User: The target is a DUF1641 domain-containing protein from Chloroflexota: MTNQEALKLIRQILKAPDDEALEKIVTLNLPAIDGTFFSVLNQSVQQLRREDKPEIAEALESLGDRMLRMKTLI
The starting binder is a nanobody: QLQLVESGGGLVQAGGSLRLSCTASGSGVAMGWFRQGPGKEREFVASILGFDDATYYVDSVKGRFTISRDNAKNTLYLQMNSLKSEDTAVYYCAAKTYGRGWKYGHWGKGTRVTVSS

The two are predicted to dock like this:
């Protein structure tokens, strides 16, 4: 995927109203989730820490760990 | 624990404007406004993402309501213009954080908005 596609997916996931919606979005996009996605996510985490938004940065890190587990278990 | 306190509710005539405020003790991955009208279920109104301030609205308020955030004051706003009687509700500030599951798990007590004809 492209950097812009990765940002768009991150926003879609953050908008999700609950865990069911989040899992549906991740599962539908799982074949396209690649190293570019995780690189963009990690860059976003670093930017959020520079902006002094550590709670949001930690949430994105936890999301990344969850998505990596979903990717590797399948 | 994230604390949320709404203010700015009141009585306003149809066609009027009102701004709601929500003072928060911290940030969430998303912040939002919900409302519950008389005899209705609570419904989504608007949200703003903590990541990049992207905003989303229910169709019935698009073009009339604007959600915004002042990070320096830890305050969420809802600017309500062109108010209609159907906008009469208790308005709730809510936040989504990872620690309560992937849902809006933090809620204020609400502020009442009454739109008279």
């Amino acid at each position: 995927m492209t950097n812009q596609e990765a940002l768009k997916l991150i926003r879609q996931i953050l908008k999700a109203p609950d865990d069911e919606a989040l899992e549906k979005i991740v599962t539908l996009n799982l074949p396209a989730i690649d190293g570019t996605f995780f690189s963009v996510l990690n860059q976003s985490v670093q930017q959020l820490r520079r902006e002094d938004k550590p709670e949001i940065a930690e949430a994105l890190e936890s999301l990344g760990d969850r998505m990596l587990r979903m990717k590797t278990l399948i | 624990q994230l604390q949320l306190v709404e203010s700015g509710g009141g009585l306003v005539q149809a066609g009027g404007s009102l701004r709601l405020s929500c003072t928060a003790s911290g940030s969430g991955v998303a912040m939002g406004w919900f409302r519950q009208g008389p005899g209705k279920e609570r419904e989504f109104v608007a949200s703003i993402l903590g990541f990049d301030d992207a905003t989303y609205y229910v169709d019935s308020v698009k073009g009339r309501f604007t959600i915004s955030r002042d990070n320096a004051k830890n305050t969420l706003y809802l600017q309500m213009n062109s108010l209609k009687s159907e906008d009469t509700a208790v308005y709730y500030c809510a936040a989504k954080t990872y620690g309560r599951g992937w849902k809006y798990g933090h809620w204020g007590k609400g502020t009442r908005v009454t739109v008279s004809s």
Where do they meet?

Reply: The site is mostly helical. The binder's Phe51 sits among target Leu7, Ile10, Arg11, Leu14, Ser44 and Leu60, while its Leu49, Asp52 and Tyr56 line the target helix carrying Arg11 and Lys15. From CDR3, the third binding loop, Lys96 and Trp102 reach the region around the target's Ala16 to Asp18 loop. Numbering is sequential along each chain, with no antibody scheme. All structures and binding changes here are computed predictions, not laboratory measurements.

User: Call the best design at any point the template. What does L49I do to it?

Reply: L49I is expected to reduce affinity greatly. The binder's Leu49 rests against target Arg11 and Leu14, and with isoleucine the nanobody has no reliable placement. Branching closer to the backbone may spoil the fit, even at the same size.

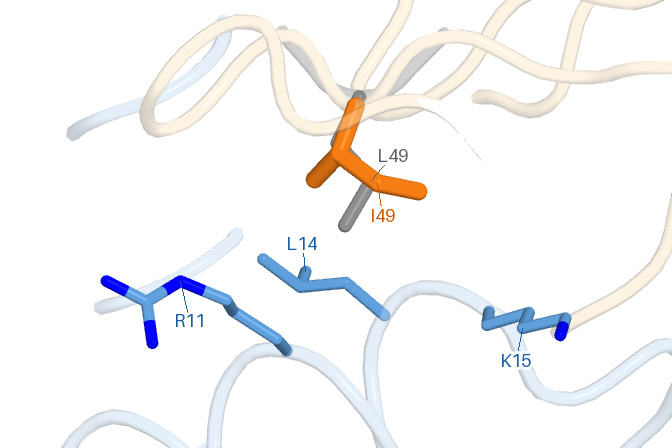
L49I beside target Arg11, Leu14 and Lys15, with the old side chain gray, the new one orange and target residues blue. These views use one predicted model apiece and draw its polar contacts as dashes; only those that persist from model to model count as bonds in the text.

User: What about Y98K, in CDR3?

Reply: Y98K comes out ahead in the prediction and joins the template. Lysine lies against target Ala59 and Ser62, as tyrosine did. Elsewhere, binder Gly101 gains a backbone hydrogen bond with target Asp19, binder Phe51 reaches target Leu48, and binder Trp102 trades target Ile13 for Ala59. Binder Asp52 loses its packing against target Arg11 but keeps their salt bridge. The flexible lysine may let the loop settle more favorably.

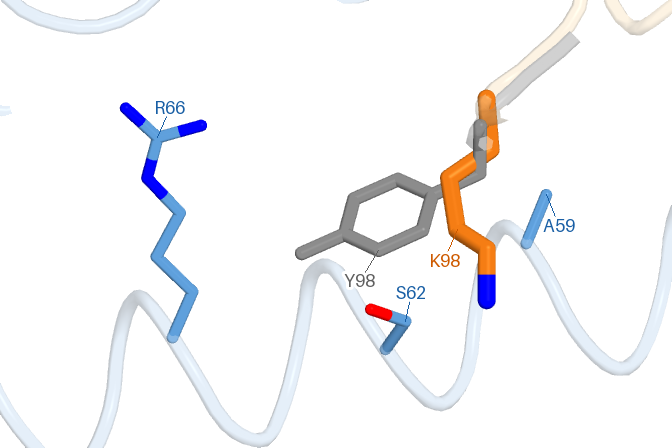
Y98K with target Ala59, Ser62 and Arg66.

User: How does K103Y fare?

Reply: It is far inferior by the score. Binder Lys103 leans on target Asp18, whereas the tyrosine variant yields no dependable complex. A neutral ring probably suits this acidic spot less than a positive charge does.

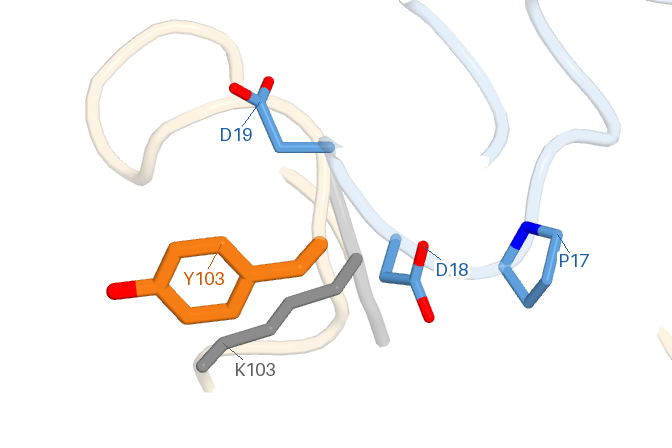
K103Y with target Pro17, Asp18 and Asp19.

User: And G105N, further along that loop?

Reply: G105N falls far behind in the prediction. Neither residue has a lasting contact with the target, though binder Trp102 leaves target Ala59 and gains a backbone hydrogen bond with target Asp18. The effect may be indirect, through a loop shape that glycine permits.

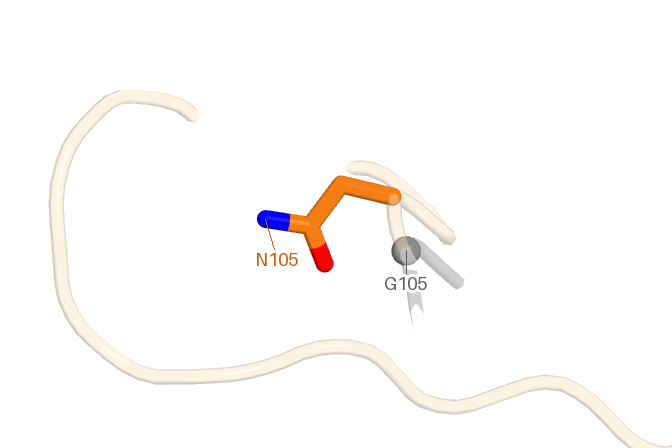
G105N, with no target residue near enough to draw.

User: What happens with F51L, in CDR2?

Reply: Predicted affinity is about unchanged, and the template keeps phenylalanine. Leucine retains target Leu14 and Leu48 but gives up Leu7, Ile10, Arg11, Ser44 and Leu60. The contacts do not explain why that loss is tolerated.

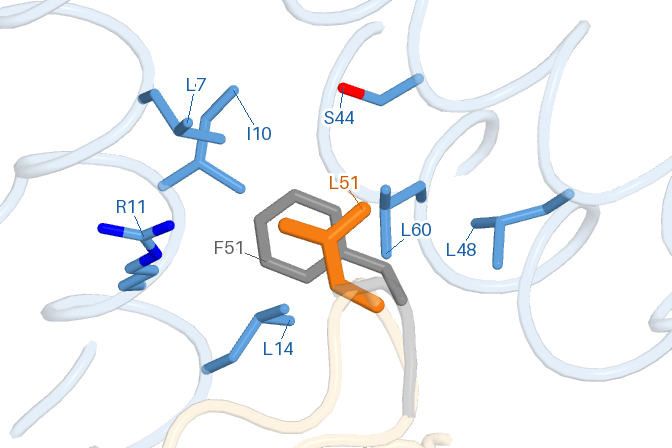
F51L among target Leu7, Ile10, Arg11, Leu14, Ser44, Leu48 and Leu60.

User: What is the result of K96R?

Reply: A large drop in affinity is expected. Binder Lys96 donates hydrogen bonds to the target backbone at Leu14 and Ala16, and with arginine the binding mode becomes uncertain. The charge is the same, so lysine's compact tip may fit among those carbonyls where arginine's broad, flat one cannot.

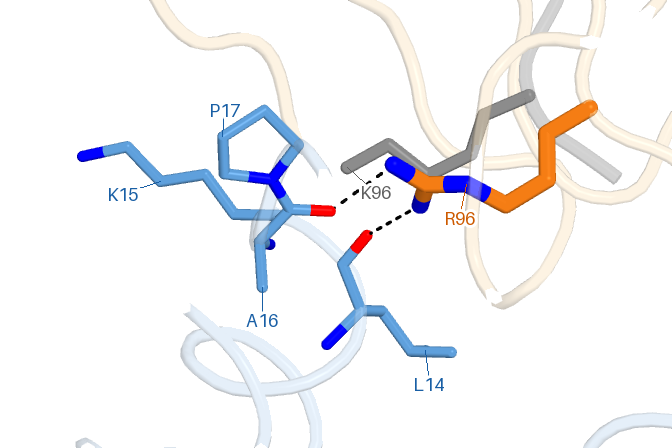
K96R with target Leu14, Lys15, Ala16 and Pro17.

User: How about F51Y?

Reply: On this template, F51Y is far inferior by the score. Tyrosine hydrogen-bonds to target Ser44 but loses Leu7. CDR3 contacts shift too: binder Gly101 loses its bond to target Asp19, binder Trp102 exchanges target Leu63 for Asp18 and Asp19, and binder Lys98 meets target Glu58. The cost may lie in that rearrangement more than in the hydroxyl itself.

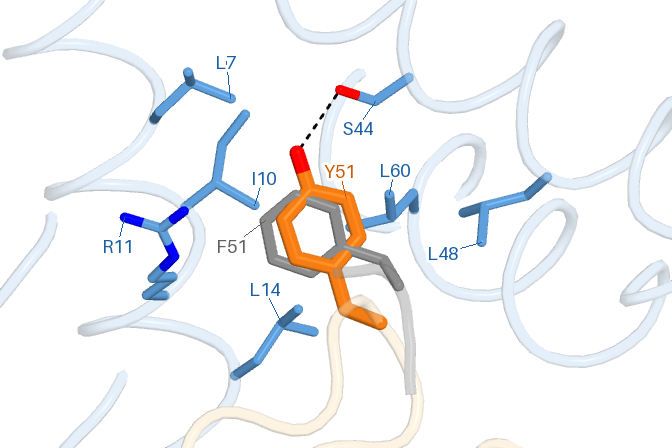
F51Y with target residues including Leu7, Leu14 and Ser44.

User: What does K103G do?

Reply: It comes out far behind in the prediction. Where lysine rested on target Asp18, glycine only grazes Pro17 and Asp18. Despite some new contacts elsewhere, the binder's Gly101 and Trp102 lose their respective links to target Asp19 and Ala59. Removing the side chain may both forfeit a charge attraction and loosen the loop.

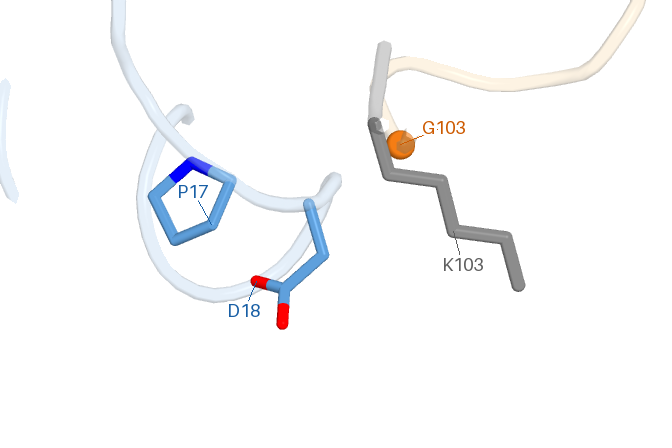
K103G with target Pro17 and Asp18.

User: And V29W, in CDR1?

Reply: V29W is expected to reduce affinity sharply. Valine only skims target Leu14, Ile56 and Ala59, while tryptophan presses against them. Binder Lys98, however, leaves target Ala59 and forms a salt bridge with Glu58, and binder Gly101 loses its bond to target Asp19. The large ring seems to crowd CDR3.

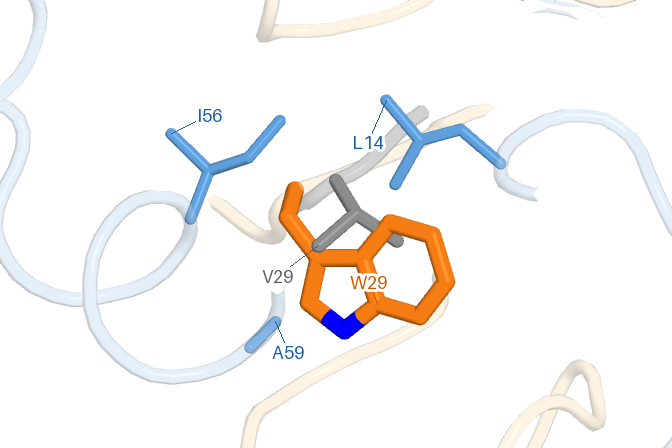
V29W with target Leu14, Ile56 and Ala59.

User: How does K103A compare with the template?

Reply: It is inferior by the score, though less so than glycine or tyrosine there. Alanine still touches target Asp18, which may soften the loss of the charge. The links from binder Gly101 to target Asp19 and from binder Trp102 to target Ala59 go again, although Trp102's backbone now bonds to Asp19.

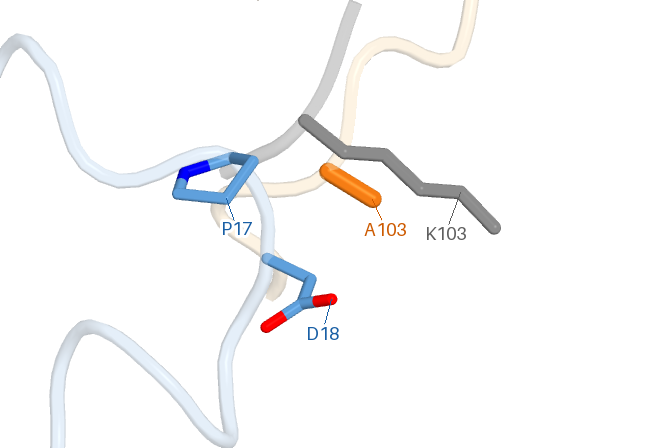
K103A with target Pro17 and Asp18.

User: What about D52Y?

Reply: The prediction puts D52Y far behind. Binder Asp52 forms a salt bridge with target Arg11, and the variant cannot be placed with confidence. Tyrosine has no negative charge to offer the arginine, which is a likely cause, and its bulk may add to the cost.

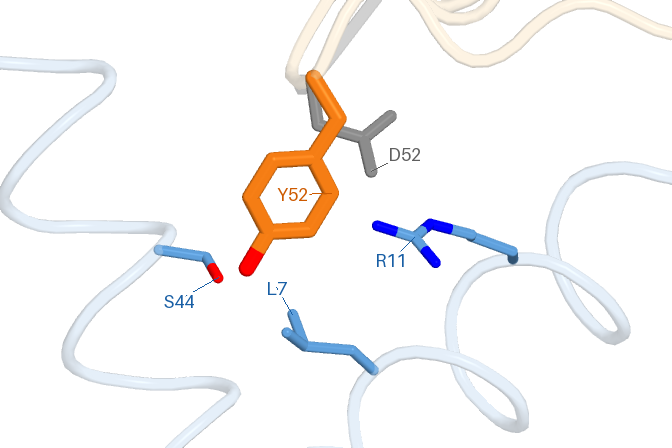
D52Y laid onto the template's pose, with target Leu7, Arg11 and Ser44.

User: What comes of the substitution G28M?

Reply: It is expected to reduce affinity. Methionine, like glycine, hardly reaches target Ile56. Binder Ser27 gains contact with target Glu55, and binder Lys98 pairs with target Glu58, so the contacts offer no clear reason for the decline.

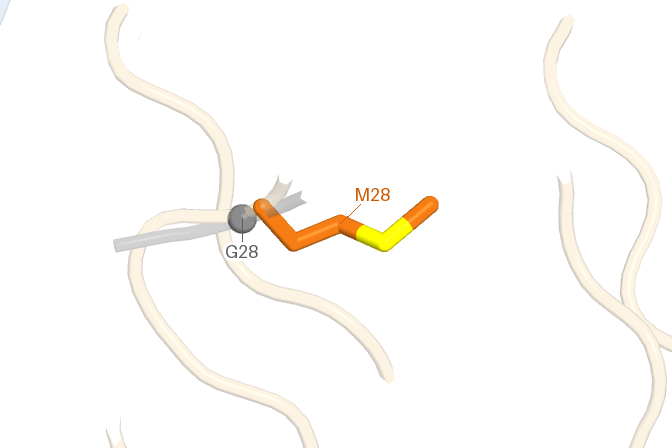
G28M, with no target residue close enough to show.

User: And K98F?

Reply: By the score, K98F is far inferior. Phenylalanine keeps the contacts with target Ala59 and Ser62, but binder Gly101 loses its bond to target Asp19, and binder Trp102 leaves Ala59. Both links arrived when lysine replaced tyrosine, suggesting that an aromatic ring here hinders that loop arrangement.

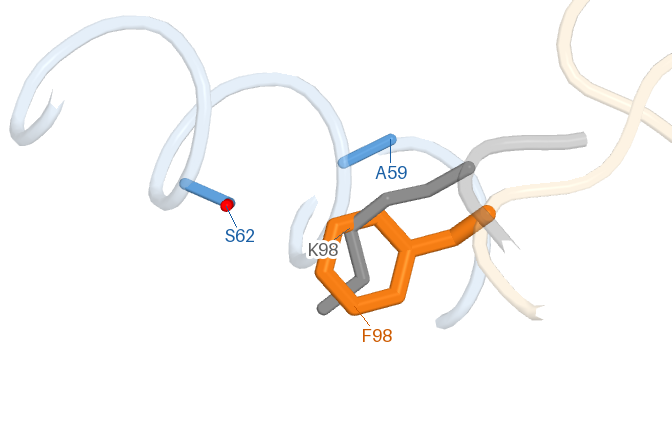
K98F with target Ala59 and Ser62.

User: What does the trial of G101H show?

Reply: G101H is expected to reduce affinity greatly. Histidine still hydrogen-bonds to target Asp19, but glycine's backbone-to-backbone pairing is gone, and binder Trp102 swaps packing against target Ala59 for Asp18. A side chain may obstruct the close approach of the two backbones.

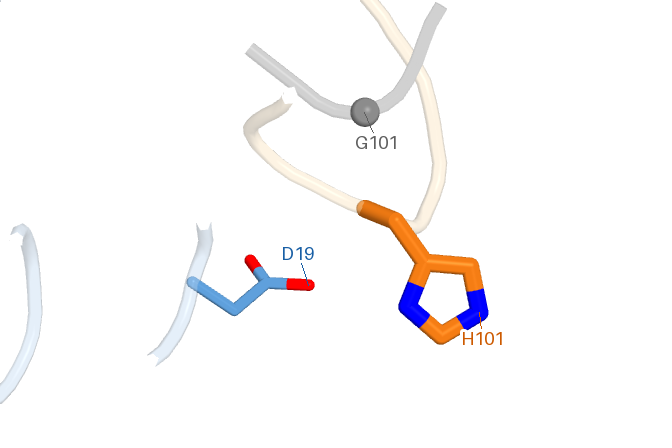
G101H with target Asp19.

User: How does F51W do?

Reply: It lands far behind in the prediction. Tryptophan keeps all of phenylalanine's partners and adds a hydrogen bond to target Ser44, while the binder also gains contacts with target Arg11 and Asp18. These gains leave the result unexplained, though the larger ring could strain the fit.

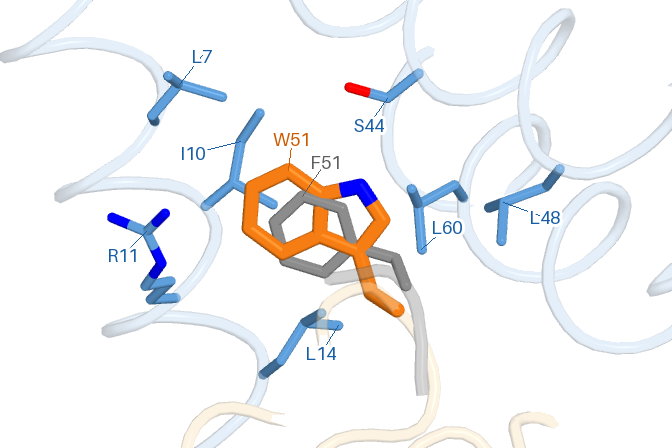
F51W with target residues including Arg11, Leu14 and Ser44.

User: What about Y56R?

Reply: A steep loss of affinity is predicted. Binder Tyr56 lies against target Lys15, and with arginine no trustworthy arrangement emerges. A positive charge near target Lys15 and Arg11 plausibly replaces ring packing with repulsion.

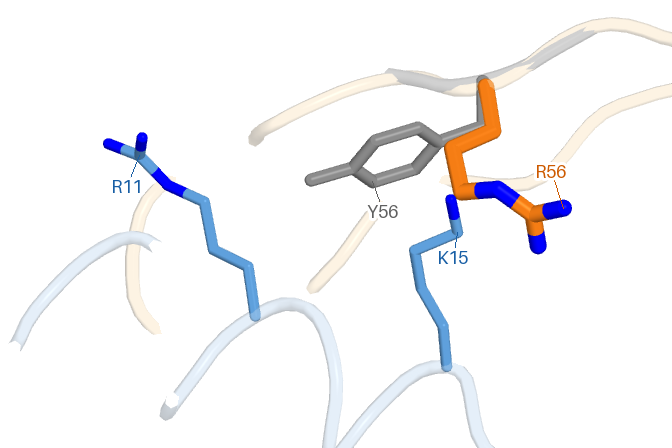
Y56R laid onto the template's pose, with target Arg11 and Lys15.

User: And G50N, in CDR2?

Reply: G50N is expected to enhance affinity, and it joins Y98K in the template. Glycine only brushes target Leu48, Lys53 and Ile56, whereas asparagine settles against Ile56. Binder Val29 now meets that isoleucine too, while binder Phe51 lets go of target Leu48. A modest side chain appears to fill spare room here.

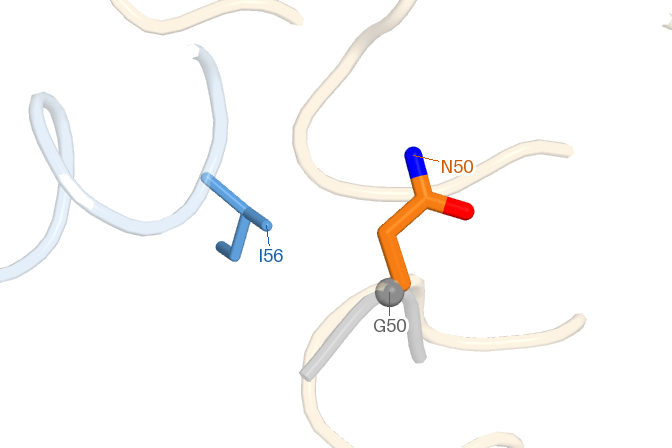
G50N with target Ile56.

User: What does F51Y do on this template?

Reply: This time it comes out about level in the prediction, so phenylalanine stays. Tyrosine keeps the ring's target partners, including Leu7, and adds Leu48 and a hydrogen bond to Ser44. The earlier CDR3 changes do not recur, suggesting that binder Asn50 helps accommodate the hydroxyl. A substitution's effect can depend on its neighbors.

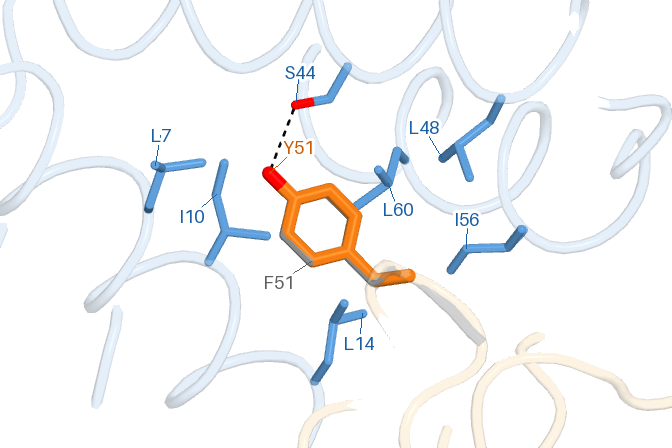
F51Y with target residues including Leu7, Ser44, Leu48 and Ile56.

User: How does G101E fare?

Reply: G101E is far inferior by the score. Glycine's backbone bond with target Asp19 gives way to a glancing contact. Binder Lys96 also loses its bond to target Lys15, binder Lys98 trades target Ser62 for Glu58, and binder Trp102 leaves target Ala59. As with histidine, a side chain may be in the way, here with added repulsion between acids.

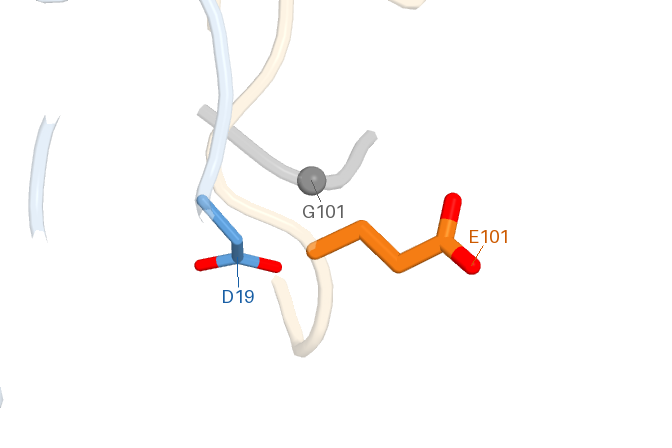
G101E with target Asp19.

User: Which design is best overall?

Reply: Y98K+G50N, which comes out far ahead of the start in the prediction, with moderate confidence in its modelled interface. Its sequence is: QLQLVESGGGLVQAGGSLRLSCTASGSGVAMGWFRQGPGKEREFVASILNFDDATYYVDSVKGRFTISRDNAKNTLYLQMNSLKSEDTAVYYCAAKTKGRGWKYGHWGKGTRVTVSS

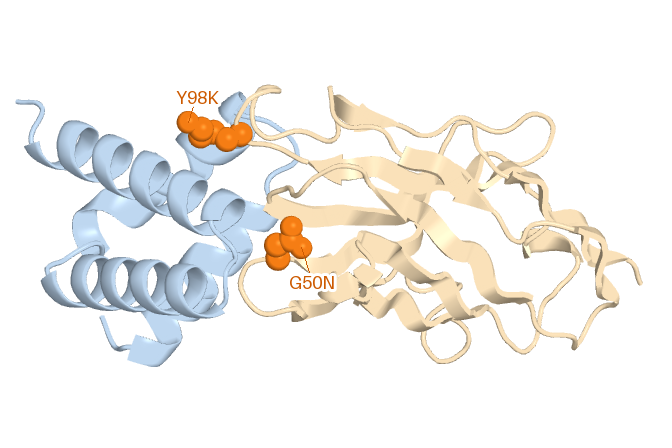
The whole final complex, with the target pale blue, the binder pale orange and the side chains changed by Y98K+G50N as orange spheres.

User: So what does this target want from a binder?

Reply: The predictions favor hydrophobic packing around target Leu14, supplied by binder Leu49 and Phe51. Leucine can stand in for Phe51, as can tyrosine when Asn50 is present. Beside that patch, they favor the binder's acidic Asp52 facing target Arg11, its aromatic Tyr56 on target Lys15, and its modestly sized Val29 and Asn50 against target Ile56.

In CDR3, they favor Lys96 bonding to the target backbone from Leu14 to Ala16, flexible Lys98 over target Ala59 and Ser62, and positive Lys103 beside target Asp18. Binder Gly101 pairs with the backbone of target Asp19, and binder Trp102 rests on target Leu22, Ala59 and Leu63. Many of the disfavored variants lose that pairing or the tryptophan's contact with Ala59.

On the binder, the predictions argue against replacing Gly28, Gly101 or Gly105, putting tryptophan at 29 or 51, placing a ring at 98, neutralizing 52 or 103, or making 56 positive. Even isoleucine at 49 and arginine at 96 are strongly disfavored. Added contacts alone do not ensure higher predicted affinity, and the predictions favor side chains that fit while leaving CDR3 seated against the target.